Substitutions in a minibinder against Leptospiraceae guanylate kinase

The target is guanylate kinase from Leptospiraceae: MKAVPNLYIISSVAGGGKSTIIQALLKENPEFYFSISCTTRDPRPGDEEGKTYYFLTIPEFQKKIADGEFYEWAEVHGNYYGTPKAPILDAIKEHRVALMDLDVQGAKSVKQLRPESVTIFIEPPSREIWIERLIRRGTDSKTSIEKRIENGIIELDEAPSFDYVVINDRLEDAITEVKAILCGTKS

The starting binder is: QRSRERRRLFREMIRLLIAVIRGGASESARARVQQLVGQAESMPGMDEPERSIVEILASMLDRVLRRRQ

Predicted complex (target, then binder):
């Protein structure tokens, strides 16, 4: 079977460097589509409709659930978040690479619906280096760091189930490795 | 050297945390937490960030072990 995957799902632990790698990819490849989620939370300063999120009311979101318009969705602290199918399908029809930034559960959900998609987990060099980096940054409360560690240990256990695992020790090397994975699907 | 000893301690605490999260509150897990905290308290030369690592890991281990009771 000839597979030319255009959909890539990138996951990581908090502090694993996923956002920085994605930003670098989008800067070098402006034709890539970066998936924009729908949410029912209120916009915050810096948000922009259709660029950071699609902001919906709860009834609008629930209708989209009922109509099957999401690849995945979840409720987090009283707000819904979901990944709309249509913009991704449109990007694929235009022969663009589509990138999704999802947690492990979201990545599993999309992989089930689109088995041809490619999942990439960005992993820190070791768990102790990762934890040291989180603590040494000094920007998070102790409670927030503890939550990030607890969730991240569970997420790291899931990393082997991804199609690719990329170790982010040196940022440039990790970006190069991710690019090589994406380039394997370009004609 | 001292940096290597600290990394071994942190790795062991992290390995224990993973094991406890995955399903293992036991008397031996509680004993090992006490042992590892004692090792950390007796280890000279830790800077403040390293002590914070130990404190956070010990707090997490204690909390996870209590949830499993």

All structures and binding effects are computed rather than measured, and they may be mistaken.

Step 1 makes the binder substitutions R22E, M60I and R67E. With these in place, predicted binding is far worse than for the starting design, which remains the parent sequence. Originally, R22 and R67 form salt bridges with target D157 and E150, while M60 rests against target E146, I149 and E150. The variant has no reliable pose. Repulsion between acids is a plausible cause, although the effect of M60I cannot be separated.

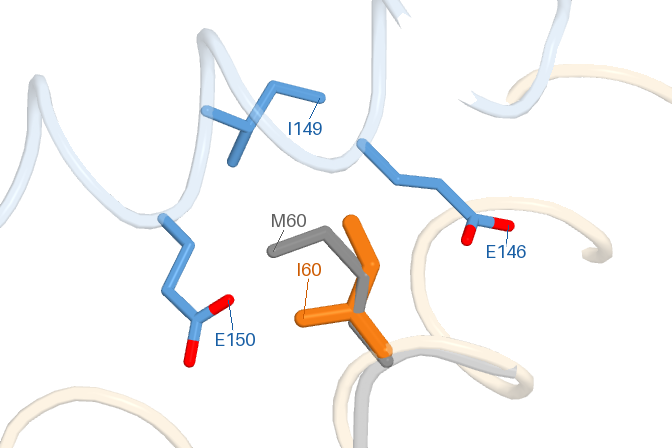
M60I, overlaid on the earlier pose, with the old side chain gray, the new one orange and target E146, I149 and E150 blue. These views use one predicted model apiece and draw its polar contacts as dashes; the discussion ignores those that don't recur across predictions.

In step 2, the F10A/I18L variant is predicted to bind about as well as the parent sequence and is not kept. F10 only grazes target E128, so alanine presumably gives up little. Position 18 stays hydrophobic and beside target R127, trading contact with target I153 for E128 and I131.

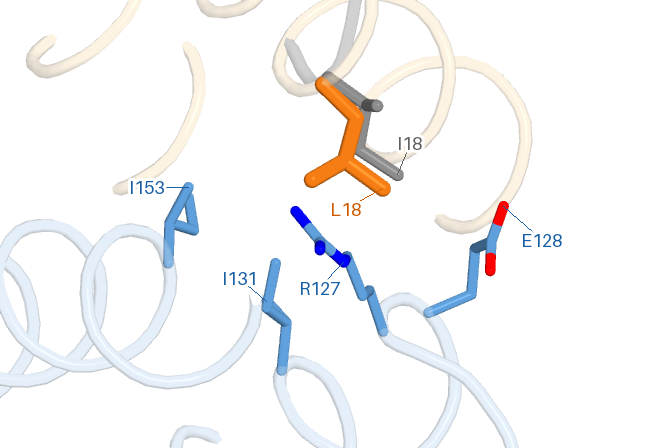
I18L with target R127, E128, I131 and I153, the old binder overlaid on the new pose.

Step 3 pairs R11E with I56L, giving a predicted weaker binder that is set aside. In the parent sequence, R11 pairs with target E128, and I56 lies against target I135, K142 and I145. No dependable pose emerges. Charge reversal opposite E128 may be responsible, but the altered branching at position 56 could contribute.

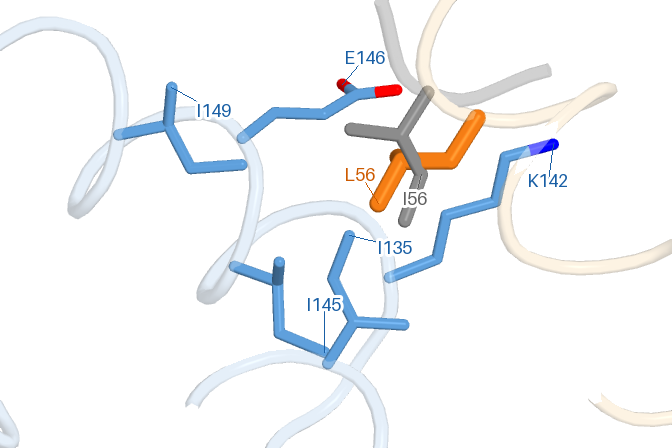
I56L with target I135, K142, I145, E146 and I149.

In step 4, I18E is expected to raise affinity greatly, and the variant becomes the parent sequence. Isoleucine lies against target R127 and I153; glutamate keeps the I153 contact and forms a salt bridge with R127. Binder I21 shifts from target I153 to E150. A polar group probably suits the arginine's charged tip better than a hydrocarbon does.

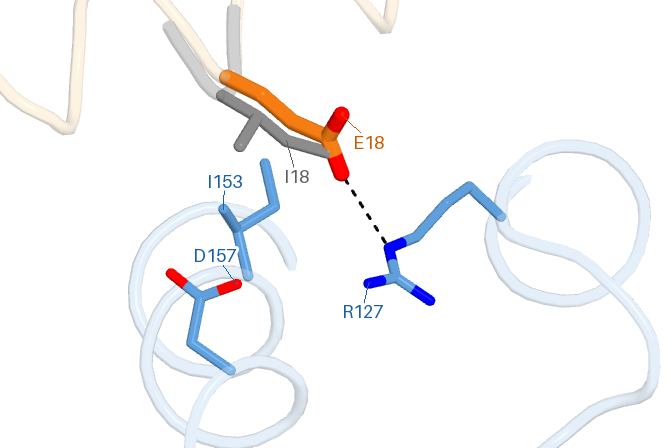
I18E with target R127, I153 and D157.

Step 5 introduces I14D, E18Q and E50T. With these in place, computed binding is far worse, and the variant, which cannot be placed with confidence, is dropped. Beforehand, I14 nestles against target R127, E128 and I131, E18 pairs with R127, and E50 skims target R136. Aspartate at position 14 may both remove packing and repel E128, though no substitution is isolated.

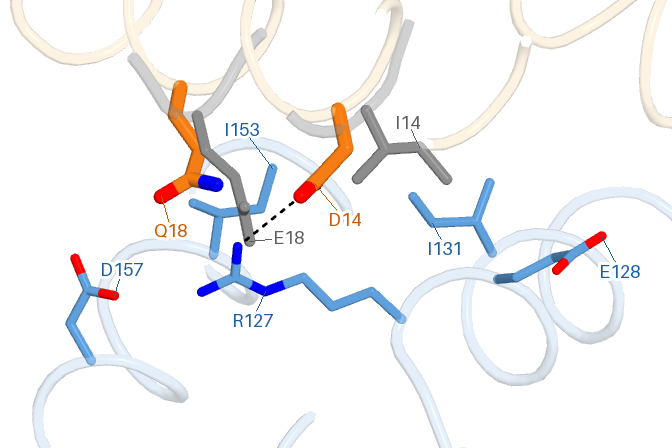
E18Q and I14D with target R127, E128, I131, I153 and D157.

In step 6, the I53M/V64R variant is predicted to bind more avidly than the parent sequence and replaces it. The longer methionine retains contact with target E132 and I135 and also reaches I131. Where valine hardly meets target E150, R64 forms a salt bridge, taking over from binder R67. Binder D47 also gains a bridge to target R136. Either the wider packing or the new charge pairs could explain the gain.

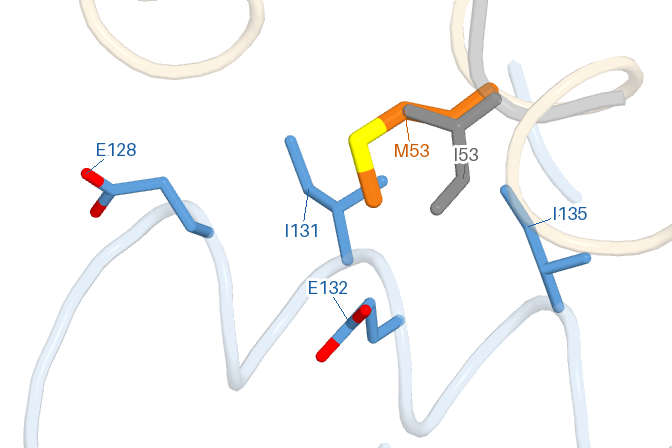
I53M with target E128, I131, E132 and I135.

Step 7, M60L, is modelled as a neutral change and is not adopted. Leucine covers target E146, I149 and E150 as methionine does, and binder R63 picks up a salt bridge with E150. The two similarly sized hydrophobic side chains appear interchangeable here.

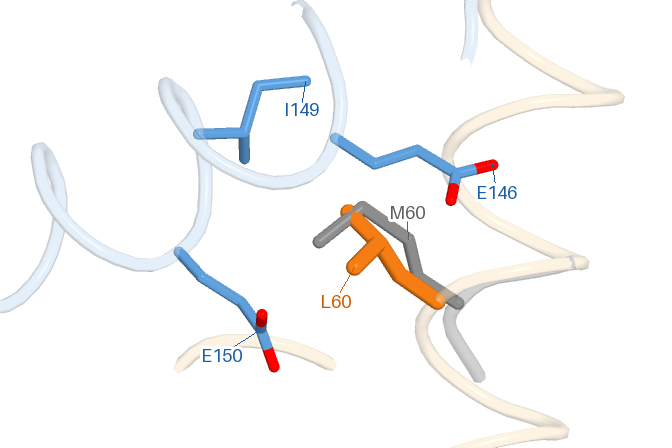
M60L with target E146, I149 and E150.

In step 8, D47E, I56A and R64S together are expected to lower affinity and are discarded. Positions 47 and 64 lose their salt bridges with target R136 and E150. Alanine gives up the packing of I56 against target I135, K142 and I145, and merely brushes E146 and I149. New contacts from binder P49, S52 and M53 apparently do not offset these losses.

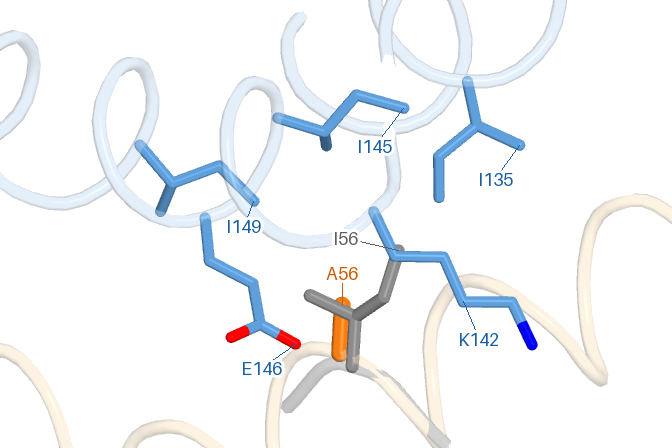
I56A with target I135, K142, I145, E146 and I149.

Step 9 combines E55Y and M60R. With both in place, predicted binding is far worse, no reliable pose is found, and the parent sequence stands. E55 has only marginal contact with target K142, whereas M60 covers target I149 between E146 and E150. Despite those flanking acids, arginine may be poorly accommodated over the isoleucine, although the tyrosine could share the blame.

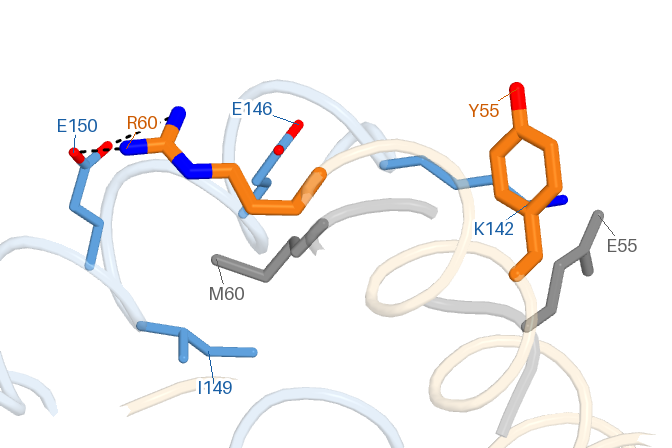
M60R and E55Y with target K142, E146, I149 and E150.

In step 10, the E18S variant is predicted to bind about as well as the parent sequence, which is retained. Serine replaces the salt bridge to target R127 with a hydrogen bond and no longer packs against target I153. Binder I56 and S59 lose contacts with target I145 and E146, respectively. The tolerance suggests that polarity matters more than negative charge at position 18.

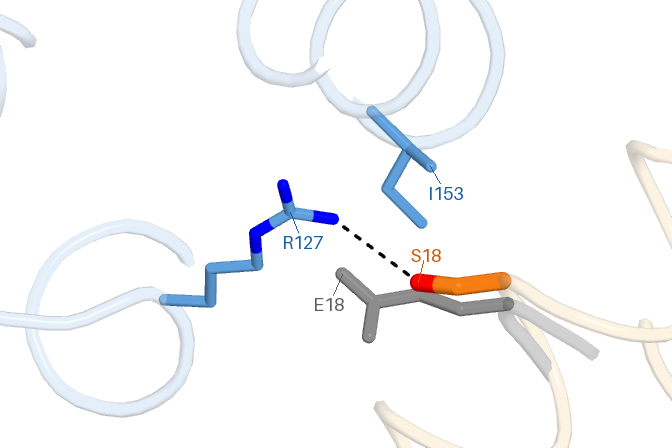
E18S with target R127 and I153.

Step 11 brings together R11L, M53A and M60F, yielding a much poorer binder by prediction, and none is kept. L11 loses the salt bridge to target E128, although binder R7 takes it up. A53 still touches target I135 but no longer I131 or E132, and F60 meets the same residues as methionine. Lost packing, the rearranged charge pair or aromatic bulk could each contribute.

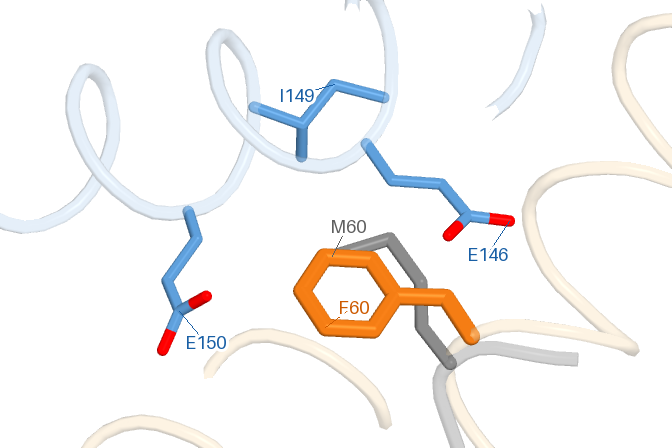
M60F with target E146, I149 and E150.

In step 12, E18S with P49I is expected to leave affinity intact, and the parent sequence is unchanged. S18 now only grazes target R127 and I153. Proline contacts target R136, and isoleucine extends this to I135, while binder D47 loses its bridge to R136. The added packing and lost polar contacts may roughly cancel.

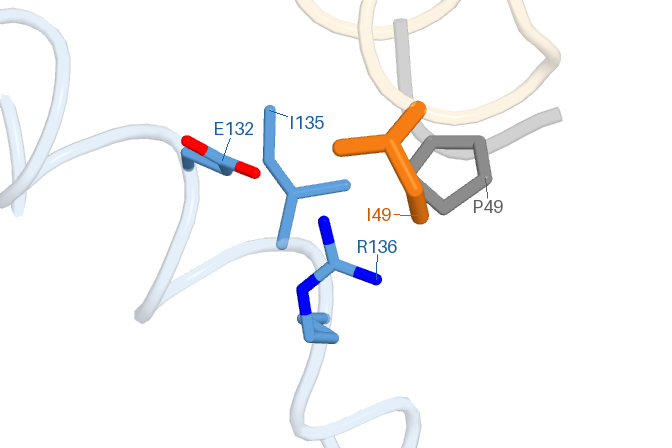
P49I with target E132, I135 and R136.

Step 13 introduces R22K. With lysine in place, modelled binding is much the same, so arginine stays. Both form a salt bridge with target D157, suggesting that either cation serves. Lysine also avoids the close approach of R22 to the like-charged target R127, without evident benefit.

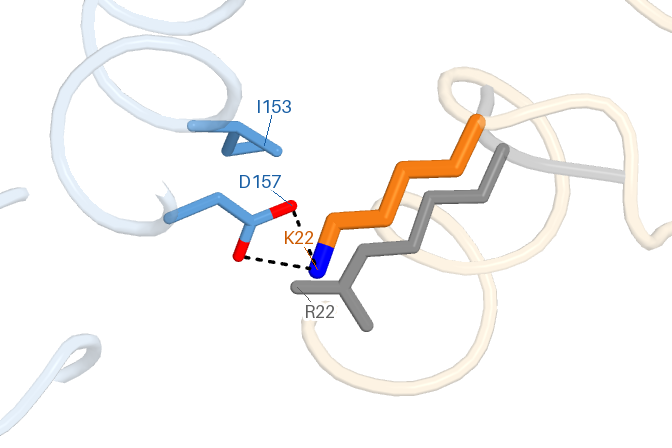
R22K with target I153 and D157.

In step 14, the R11Y/L17F/I56N variant is predicted to bind far less avidly than the parent sequence and is rejected. The original residues supply the bridge to target E128, packing against target I153, and packing against target I135, K142 and I145, respectively. The variant has no trustworthy pose, but losing the charge and placing a polar amide against isoleucines are both plausible liabilities.

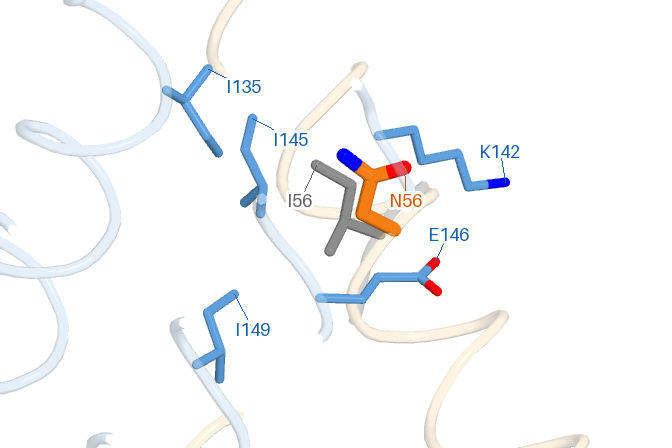
I56N, overlaid on the earlier pose, with target I135, K142, I145, E146 and I149.

Step 15, L57E, is computed to give a much weaker binder and is not carried forward. Leucine and glutamate both make only glancing contact with target I131, so the contacts do not explain the result. A charge here might disturb the packing of the binder's own helices.

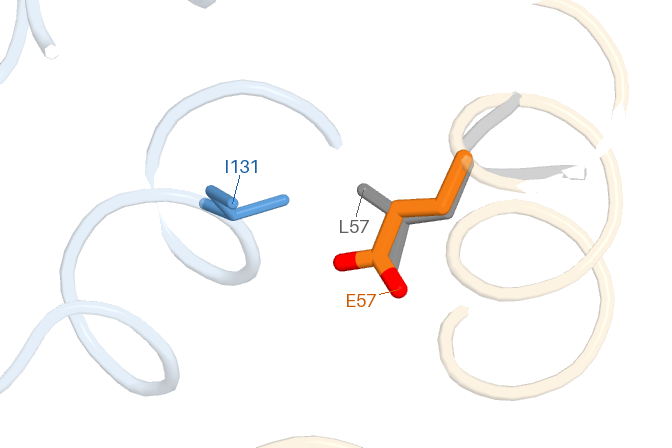
L57E with target I131.

In step 16, Q1S, P49I and M60L together are expected to raise affinity, and all are adopted. Position 1 has no stable target contact before or after. I49 adds target I135 to its contact with R136, and L60 preserves the packing against target E146, I149 and E150. Binder S52 also reaches I135, while D47 loses its bridge to R136. Fuller coverage of I135 may help, but M60L alone and P49I alongside E18S are neutral, so no single substitution can be credited.

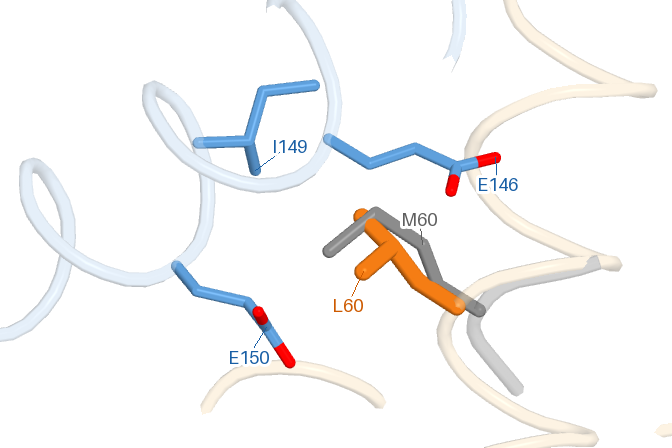
M60L with target E146, I149 and E150.

The best design overall comes from step 16 and carries Q1S, I18E, P49I, I53M, M60L and V64R. It has a confidently modelled interface and is predicted to bind far better than the starting design.

Its sequence is: SRSRERRRLFREMIRLLEAVIRGGASESARARVQQLVGQAESMPGMDEIERSMVEILASLLDRRLRRRQ

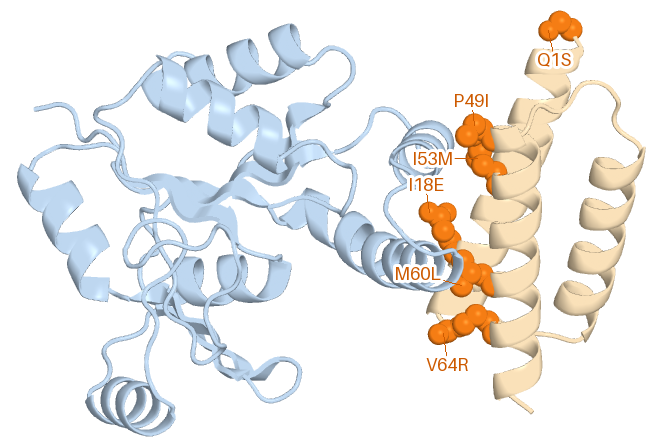
The whole final complex, with the target pale blue, the binder pale orange and side chains that differ from the start as orange spheres.

The predictions favor a binder that covers the target's helical patch of isoleucines and complements the charges around it. Binder I14, L17 and I21 on helix 1 cover target I131 and I153, while I49, M53, I56 and leucine or methionine at position 60 on helix 3 cover target I131, I135, I145 and I149. The clearest single gain is at binder position 18, where glutamate or serine is preferred to a hydrophobic residue opposite target R127. Basic binder residues at 11, 22, 63 and 64 pair with target E128, D157, E146 and E150, respectively, and binder S59 adds a hydrogen bond to E146.

The predictions disfavor glutamate at binder position 57. Less certainly, because these changes occur only in combinations, they also disfavor acids facing the target's acids, loss of arginine at 11 or 64, small or polar replacements at 14, 53 and 56, and charged or aromatic side chains at 60.